# Reworking a helical minibinder against a putative pre-16S rRNA nuclease

Target, a putative pre-16S rRNA nuclease from Bacillota (possibly one domain of it): MSLDLGDVRIGVAVSDTMGIVAGALETYRRRGDDSDFKHIADLIQAQNAGVVVIGLPLNMDGTKGPRALMAEEWGAKLAALTDAKVVYQDERLTTVTSERVLIESGMRREKRKNVIDRVAAAVILQTYLDNPLKLPL

Starting minibinder, 72 residues: QLFNLEAMLAYIIENPGSPEDQLYNAAVLYEEAARLYREMERKGELSPEEIRAFKRKHRILVRVIIEAARNQ

A model of the two together, with the target as the first chain:
């Protein structure tokens, strides 16, 4: 299972039981309170996920900016609510965002944004699954 | 079904358009491939050969998506 922590939404992706293919599960709209953590903890249990992969938006020089620190803080709070192992996936070379699509296109915002946002979480998880050093399920 | 995914992937690679269009088209195809894989897995309709073909397609699609996102 993976999480793409956006400002307004959390993208959630899961894999098959063999860890071959990642796919989008849902896009959760953040409320900004502890109910967000309960919702994700409930998904972890419902999916029987042993590992939760959080996208880590590092600066290109490898340092942690404000967004990376917020992602780690959020992940630490989630880890207190589940037996699943919380790990982080470096996104520097694999970042997928819809923000440029919205600015440049101006015309197909909502449909394109929704598809790209769903796929962003799946790319995080697929990148993790393709890494030979990943944690076992 | 896998044949249709291969034809659509080849079309996207051969007709990239703008990086924005390539990203969207590849994302749509990725979701369709993931949906088909889950459906076939649930029905027990995946052979070892089909699993390898899906894995290859998903790897290619992830590369296309990442490259298109970089070029935006």
């Amino acid at each position: 299972m993976s999480l793409d922590l956006g400002d307004v939404r959390i993208g959630v992706a899961v894999s098959d039981t063999m860890g071959i293919v990642a796919g989008a599960l849902e896009t959760y709209r953040r409320r900004g309170d502890d109910s967000d953590f309960k919702h994700i903890a409930d998904l972890i249990q419902a999916q029987n996920a042993g590992v939760v992969v959080i996208g880590l938006p590092l600066n290109m020089d490898g340092t942690k900016g404000p967004r990376a620190l917020m992602a780690e803080e959020w992940g630490a709070k989630l880890a207190a609510l589940t037996d699943a192992k919380v790990v982080y996936q470096d996104e520097r070379l694999t970042t997928v965002t819809s923000e440029r699509v919205l600015i440049e296109s101006g015309m197909r915002r909502e449909k394109r944004k929704n598809v790209i946002d769903r796929v962003a979480a799946a790319v995080i998880l697929q990148t993790y699954l393709d890494n030979p050093l990943k944690l076992p399920l | 079904q896998l044949f249709n995914l291969e034809a659509m992937l080849a079309y996207i690679i051969e007709n990239p358009g703008s990086p924005e269009d390539q990203l969207y088209n590849a994302a749509v195809l990725y979701e369709e491939a993931a949906r088909l894989y889950r459906e076939m897995e649930r029905k027990g309709e995946l052979s070892p050969e089909e699993i390898r073909a899906f894995k290859r397609k998903h790897r290619i699609l992830v590369r296309v998506i990442i490259e298109a996102a970089r070029n935006q």

## The site and the starting interface

Structures and outcomes here are all model predictions, so real binding effects may differ from what is described.

The binder lays two helices on the target. Helix 2 carried D21, L23, Y24, A27, Y30, E31, Y37 and E41. The first six faced the target helices around R112, V115, I116, R118, V119, A122 and Q126, with Y30 also reaching the strand residue A22. Y37 and E41 sat by the loop residues D16 and V21. Helix 3 carried I51, K55 and H58 near I20 and V21, then V62, I65, I66 and R70 along Q126, V123, V96, T94 and L93. Q72, at the C-terminal end, met R100.

The site is mixed: greasy patches from valine, isoleucine and alanine, basic side chains at R100, R112 and R118, and an acidic spot at D16. Each variant below changed the running best, meaning the best design so far.

## Q72D

This variant underperformed the starting design in silico, so the start remained the running best. Q72 had packed on the target's R100 and hydrogen-bonded to it through its own backbone. With D72, the model no longer placed the complex confidently. An acid near an arginine looks reasonable on charge, so the contacts don't explain the loss.

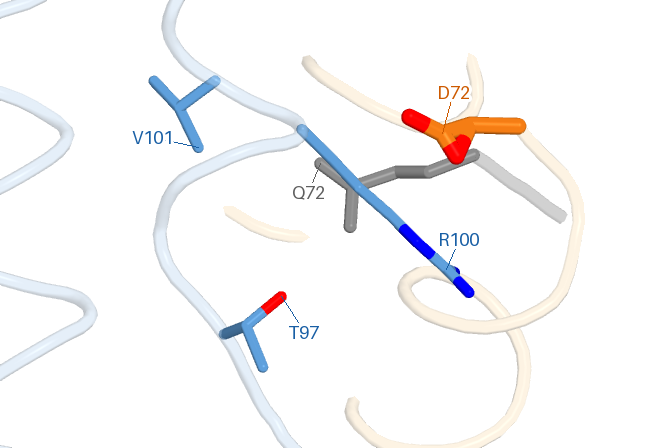
Q72D, with target residues T97, R100 and V101; the old side chain is gray, the new one orange and the target blue. These views use one predicted model apiece and draw its polar contacts as dashes; the description keeps to bonds found in a majority of the models.

## E31Y + E41K

The pair was computed to be strongly unfavorable, and the start was kept. E31 had formed a salt bridge with the target's R118 and packed on V119, while E41 sat against D16, an acid beside an acid. No reliable pose came back. Y31 cannot keep the salt bridge, which may have contributed, whereas K41 should have suited D16. The two effects can't be separated.

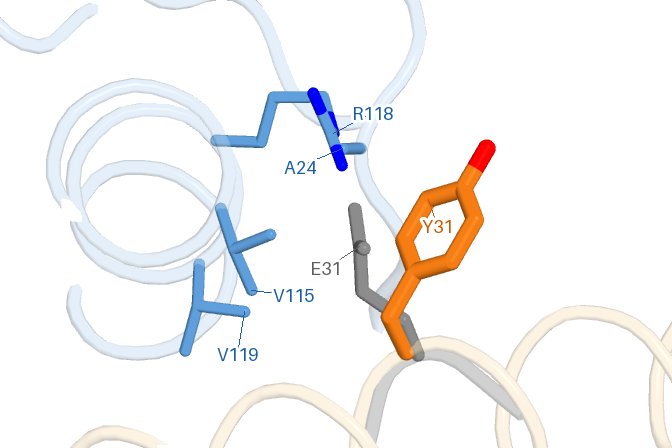
E31Y laid onto the earlier design's pose, with target residues A24, V115, R118 and V119.

## Y24G

Removing this side chain made the variant underperform by a wide margin in silico; the start stayed in place. Y24, on helix 2, had packed on the target's R112 and V115. Glycine has no side chain to cover them, which is the likely reason, and the predicted complex lost its confident placement.

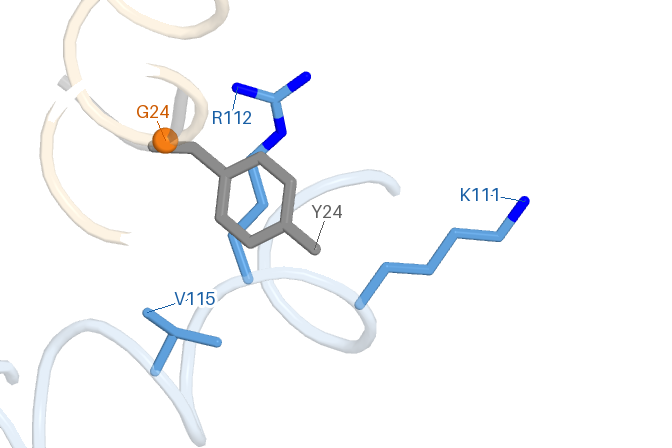
Y24G, with target residues K111, R112 and V115.

## Y30R

This substitution was also computed to be highly unfavorable, leaving the start as the running best. Y30 had packed on the target's A122, and its side chain had hydrogen-bonded to Q126 and to the backbone of A22. Arginine can hydrogen-bond too, but it brings a charge and no aromatic ring to a partly greasy pocket, a plausible cause. The model could not settle on a pose.

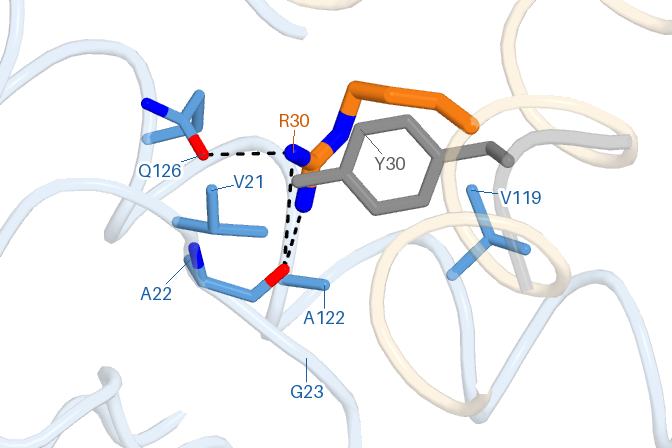
Y30R, with target residues V21, A22, G23, V119, A122 and Q126.

## Y24F + R59N

Far weaker binding was predicted for this pair than for the start, which was retained. F24 keeps the ring of Y24 and drops only its hydroxyl. On helix 3, R59 had merely grazed the target's D130, and N59 gives up its positive charge. The interface was not confidently modelled, and nothing here shows which substitution did the harm.

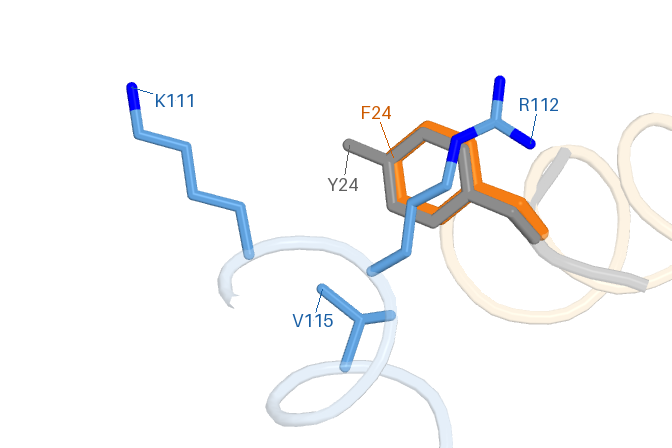
Y24F, with target residues K111, R112 and V115.

## Y30E + Q72E

Together these substitutions underperformed severely in silico, and the start carried on. Y30 had its contacts with A22, A122 and Q126 to lose, and Q72 its contact with R100. As with arginine at position 30, glutamate swaps an aromatic ring for a charge, which probably suits A122 poorly. Since both positions changed and the pose was uncertain, the blame can't be assigned.

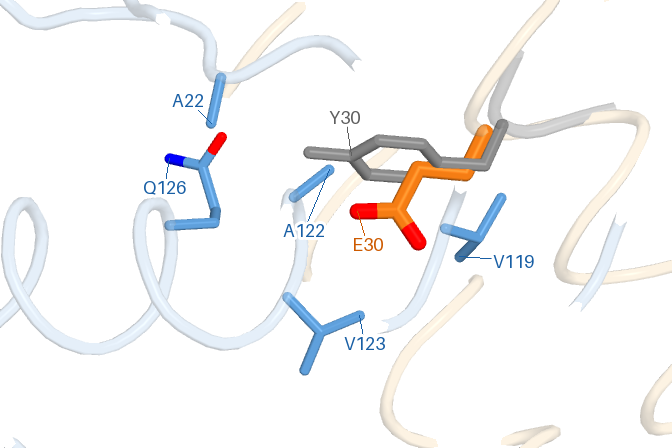
Y30E laid onto the earlier design's pose, with target residues A22, V119, A122, V123 and Q126.

## R38T

The variant was computed to be unfavorable, so the start still led. Neither R38 nor T38, on helix 2, held a steady contact with the target. Elsewhere, E41 gained a hydrogen bond to T17, while E31 stopped packing on R118. Those small shifts don't account for the result.

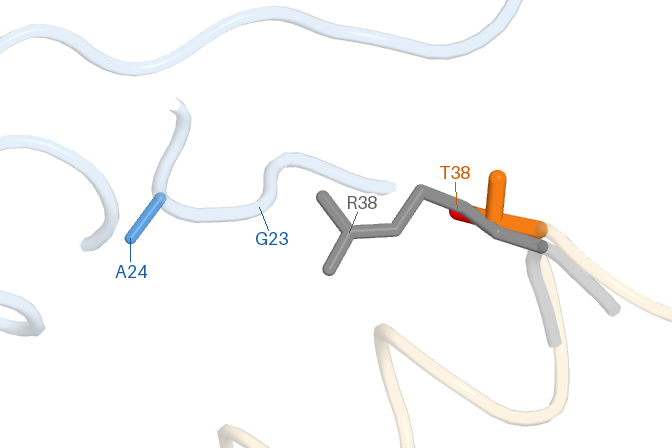
R38T, with target residues G23 and A24.

## Y24F + R70H

This pair underperformed in silico, and the start was kept. Y24 again became phenylalanine. At the far end of helix 3, R70 had packed on the target's L93 and its side chain had hydrogen-bonded to that residue's backbone. The predicted pose was not dependable. Y24F had come with a second substitution both times, so its own effect remained unknown.

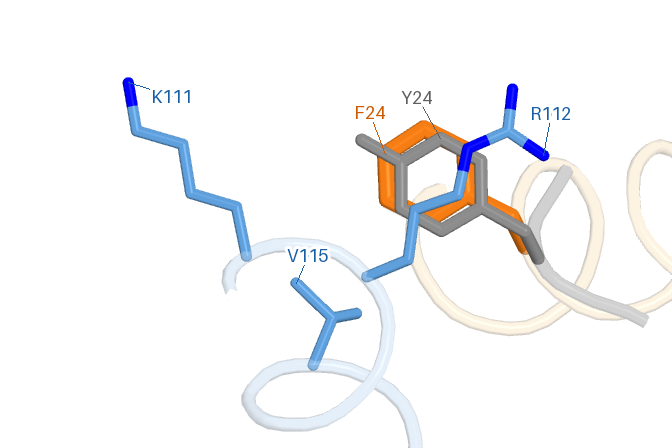
Y24F, with target residues K111, R112 and V115.

## Y24I

Isoleucine here was computed to be very unfavorable, and the start remained the running best. I24 is greasy and fairly bulky, but it lacks the aromatic ring that had packed on R112 and V115. Because glycine failed badly in the model too, the ring itself may matter, not just the volume. No trustworthy pose was found.

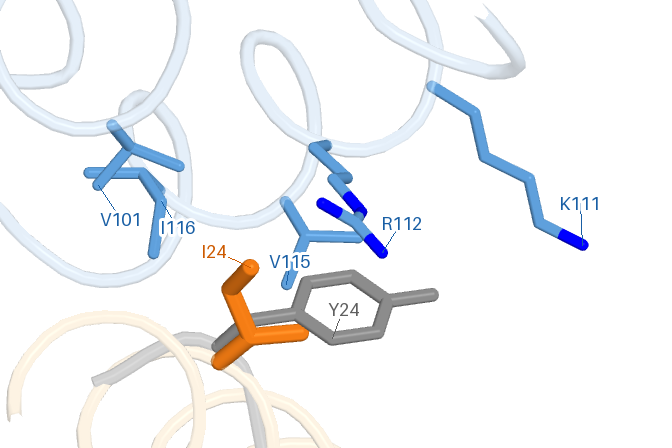
Y24I, with target residues V101, K111, R112, V115 and I116.

## N25D

N25D outperformed the start in silico and became the new running best. Neither N25 nor D25, on helix 2, steadily touched the target, so the new negative charge acted indirectly if at all. Nearby, the side chain of E20 now hydrogen-bonded to the backbone of L102 and packed on I103, and E41 hydrogen-bonded to the backbone of T17. In exchange, R70 no longer packed on L93 and Q72 lost its backbone hydrogen bond to R100. The contacts show what moved, but not why the prediction improved.

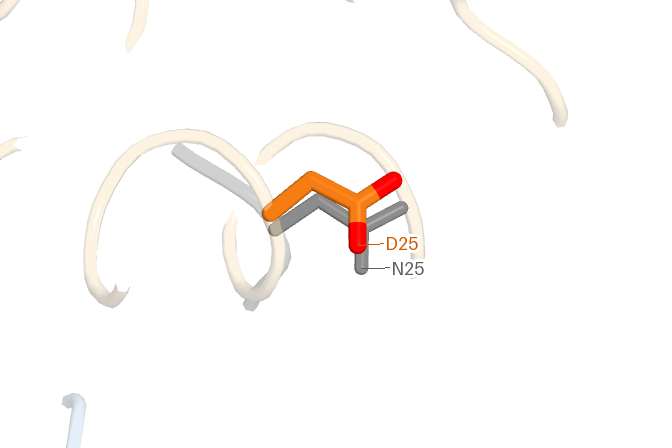
N25D, where no target residue is close enough to be drawn.

## E41L

Set against the N25D design, this variant underperformed in silico and was not kept. L41 escaped the like-charge clash with the target's D16 and packed on D16 and M18. It could not, however, replace the side-chain hydrogen bond to T17, which may explain the loss. Y30 also lost its hydrogen bond to Q126, and E31 and E20 lost packing on V119 and I103, despite new packing by F54 on V21 and A69 on V96.

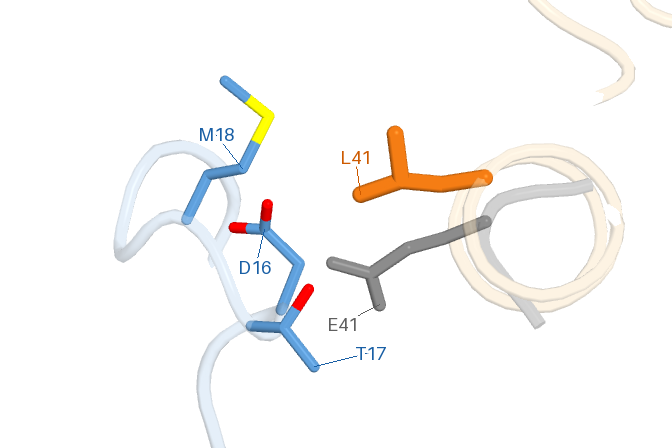
E41L, with target residues D16, T17 and M18.

## K55H

Histidine at position 55 was computed to be unfavorable, and the N25D design stayed ahead. K55, on helix 3, had packed on the target's I20. H55 kept that packing and added a hydrogen bond to D130, so the local picture looked better. The losses lay elsewhere: E20 let go of L102 and I103, and Y30 of Q126. Why this substitution would cause them is unclear.

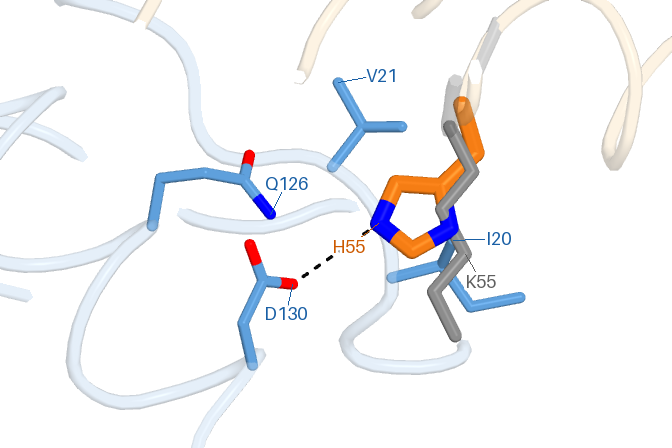
K55H, with target residues I20, V21, Q126 and D130.

## E41R + I60T

The pair underperformed in silico, leaving the running best unchanged. R41 turned an acid-acid contact into a salt bridge with D16, but the hydrogen bond to T17 went. I60 and T60 both lacked steady target contact. Q72 gained a hydrogen bond to the backbone of T97, while E20 lost L102 and I103. An apparently better charge match at D16 was thus not enough, though I60T may have played a part.

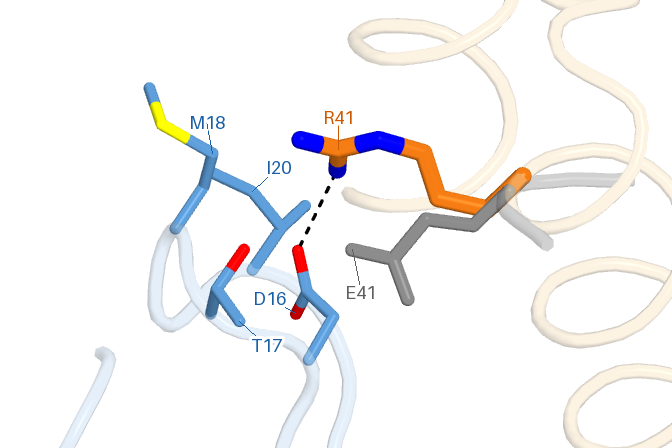
E41R, with target residues D16, T17, M18 and I20.

## K57L + I66T

This combination was computed to be unfavorable and was dropped. K57 had no steady target contact, and neither did L57. I66 had packed on the target's T94 and V123; the smaller, more polar T66 held on to T94 only. H58 gained packing on Q126, but E20 again lost L102 and I103. The pair alone can't say which substitution cost more.

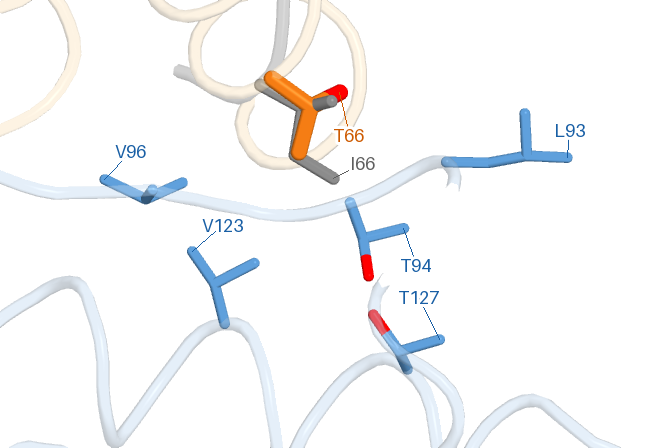
I66T, with target residues L93, T94, V96, V123 and T127.

## L23H + R59G

Predicted binding fell sharply with this pair, and the N25D design was retained. L23 had packed on the target's I116, and R59 had formed a salt bridge with D130. H23 is more polar than leucine and G59 has no side chain at all, so both contacts were at risk. With no confident complex to inspect, the damage can't be divided between them.

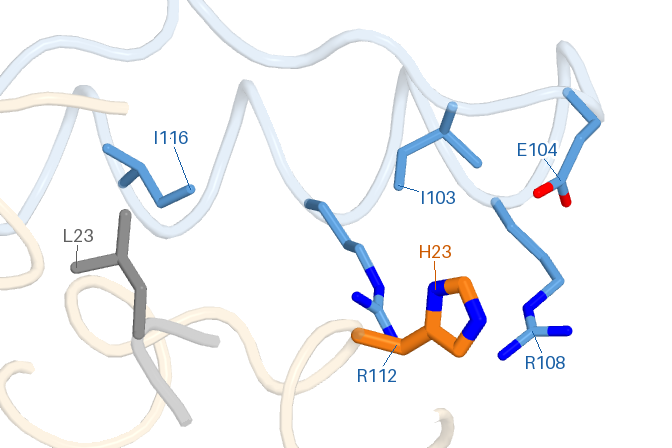
L23H laid onto the earlier design's pose, with target residues I103, E104, R108, R112 and I116.

## E20S + I66T

This pair outperformed the N25D design in silico and became the new running best. S20 gave up the contacts E20 had made with L102 and I103, only grazing V101, I103 and R112. T66 kept its packing on T94 and lost V123, but V62 now packed on V123, which may have offset that. Q72 also regained its backbone hydrogen bond to R100. I66T had appeared in a losing pair with K57L, so its partner or the combination evidently matters; neither substitution can claim the gain alone.

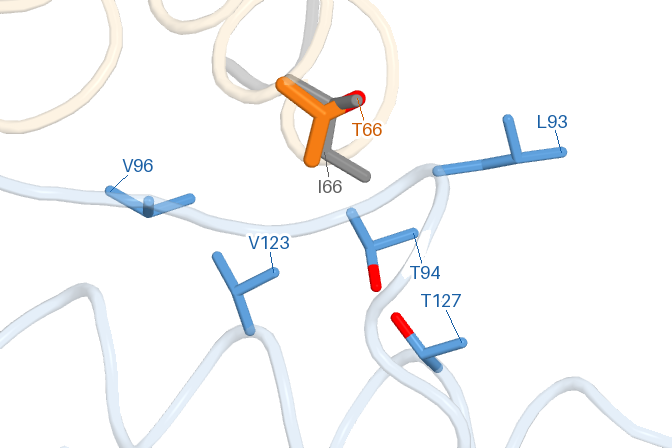
I66T, with target residues L93, T94, V96, V123 and T127.

## N4R + K55R

The pair was predicted to perform about the same as the running best, which was kept. Position 4, on helix 1, had no steady target contact before or after. R55 packed on I20 as K55 had, while sitting near the like-charged K134. R59 regained its packing and salt bridge with D130. Similar size and the same charge at position 55 fit the level result.

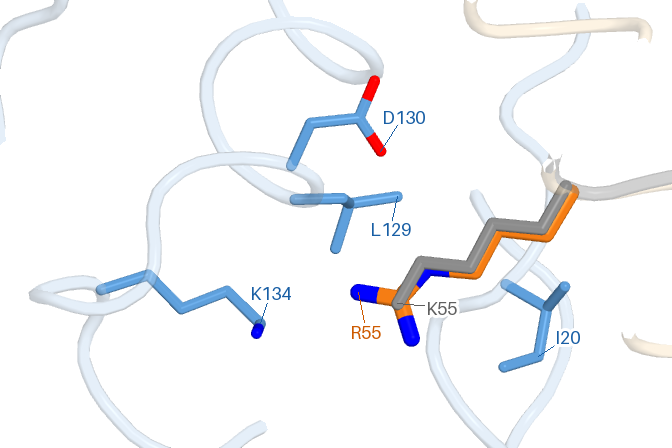
K55R, with target residues I20, L129, D130 and K134.

## E41L, on the E20S + I66T design

Retested on the newer design, leucine underperformed in silico once more, and the running best stood. L41 packed on D16 and M18 but lost the hydrogen bond to T17, as before. Y30 lost Q126, E31 lost V119 and Y37 lost I20, against gains by F54, H58 and A69. Greasy contact again seems a poor trade for a polar one here.

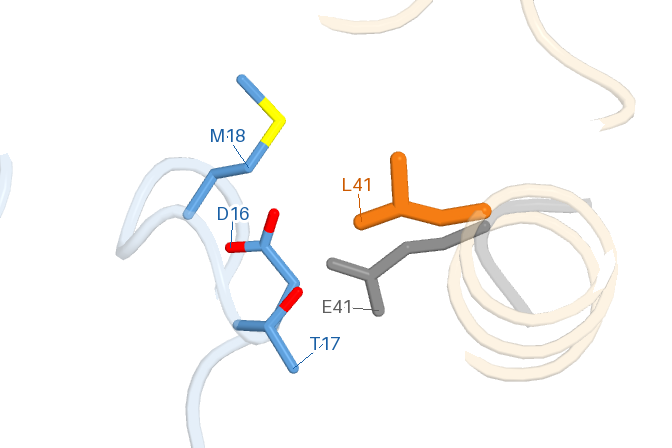
E41L, with target residues D16, T17 and M18.

## I51P

Proline at position 51 was computed to be strongly unfavorable, and the running best was retained. I51, on helix 3, had packed on the target's M18 and I20; P51 only brushed I20. Proline is smaller and fits poorly within helices, a likely double cost. A new salt bridge from K55 to D130 did not compensate, and Y30 lost Q126.

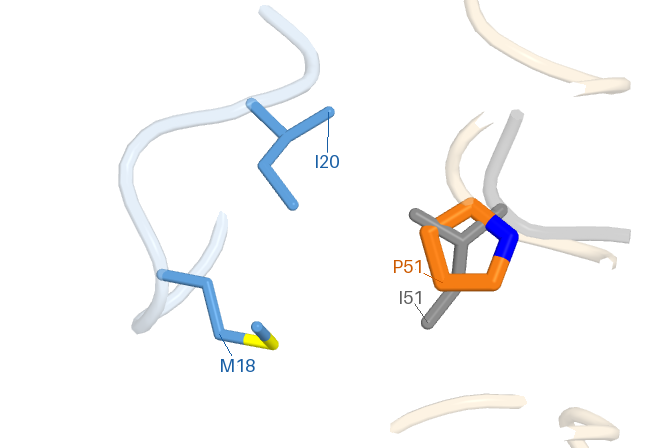
I51P, with target residues M18 and I20.

## The overall best design

The best design was the start plus N25D, E20S and I66T, computed to be far more favorable than the start, with a confidently predicted interface: QLFNLEAMLAYIIENPGSPSDQLYDAAVLYEEAARLYREMERKGELSPEEIRAFKRKHRILVRVITEAARNQ

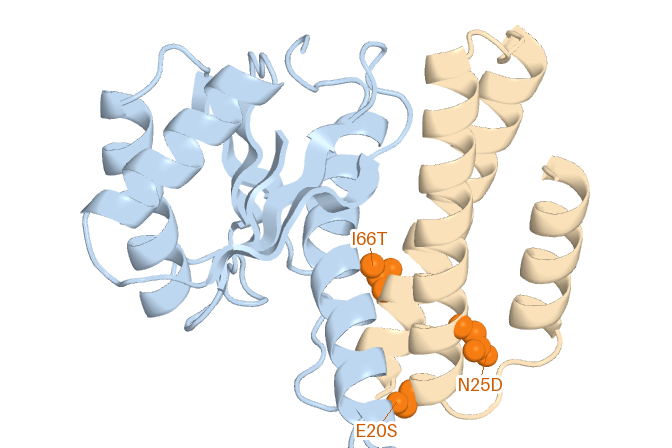
The whole final complex, with the target pale blue, the binder pale orange and the side chains that differ from the start as orange spheres.

## What this target wants from a binder

The predictions favor a tyrosine at position 24, against R112 and V115. Glycine and isoleucine alone were both heavily penalized; phenylalanine also lost, but only in company. Tyrosine is favored at position 30 too, where it combines packing on V119 and A122 with hydrogen bonds to A22 and Q126. Charged replacements fared badly there, although glutamate was tested only in a pair.

Greasy side chains suit L23 against I116 and I51 against M18 and I20. The case for L23 rests on a paired variant, and the one for I51 on proline, which may also disturb the helix. V62 and I65 look like part of the same greasy contact, but were never varied.

Near D16 and T17, keep E41 despite its like charge: leucine lost twice, and arginine and lysine lost in pairs. E31 is a sensible partner for R118, and D21 for R112, though the first was tested only in a pair and the second not at all. Position 55 favors a long basic side chain over histidine. Q72 is best left alone beside R100, since aspartate lost there by itself.

Finally, contacts are an incomplete guide. N25D helped in the model without touching the target, R38T hurt without touching it, and threonine at 66 did well or poorly depending on its partner. Avoid judging a substitution by its new local contact alone, and test paired changes separately before crediting either one.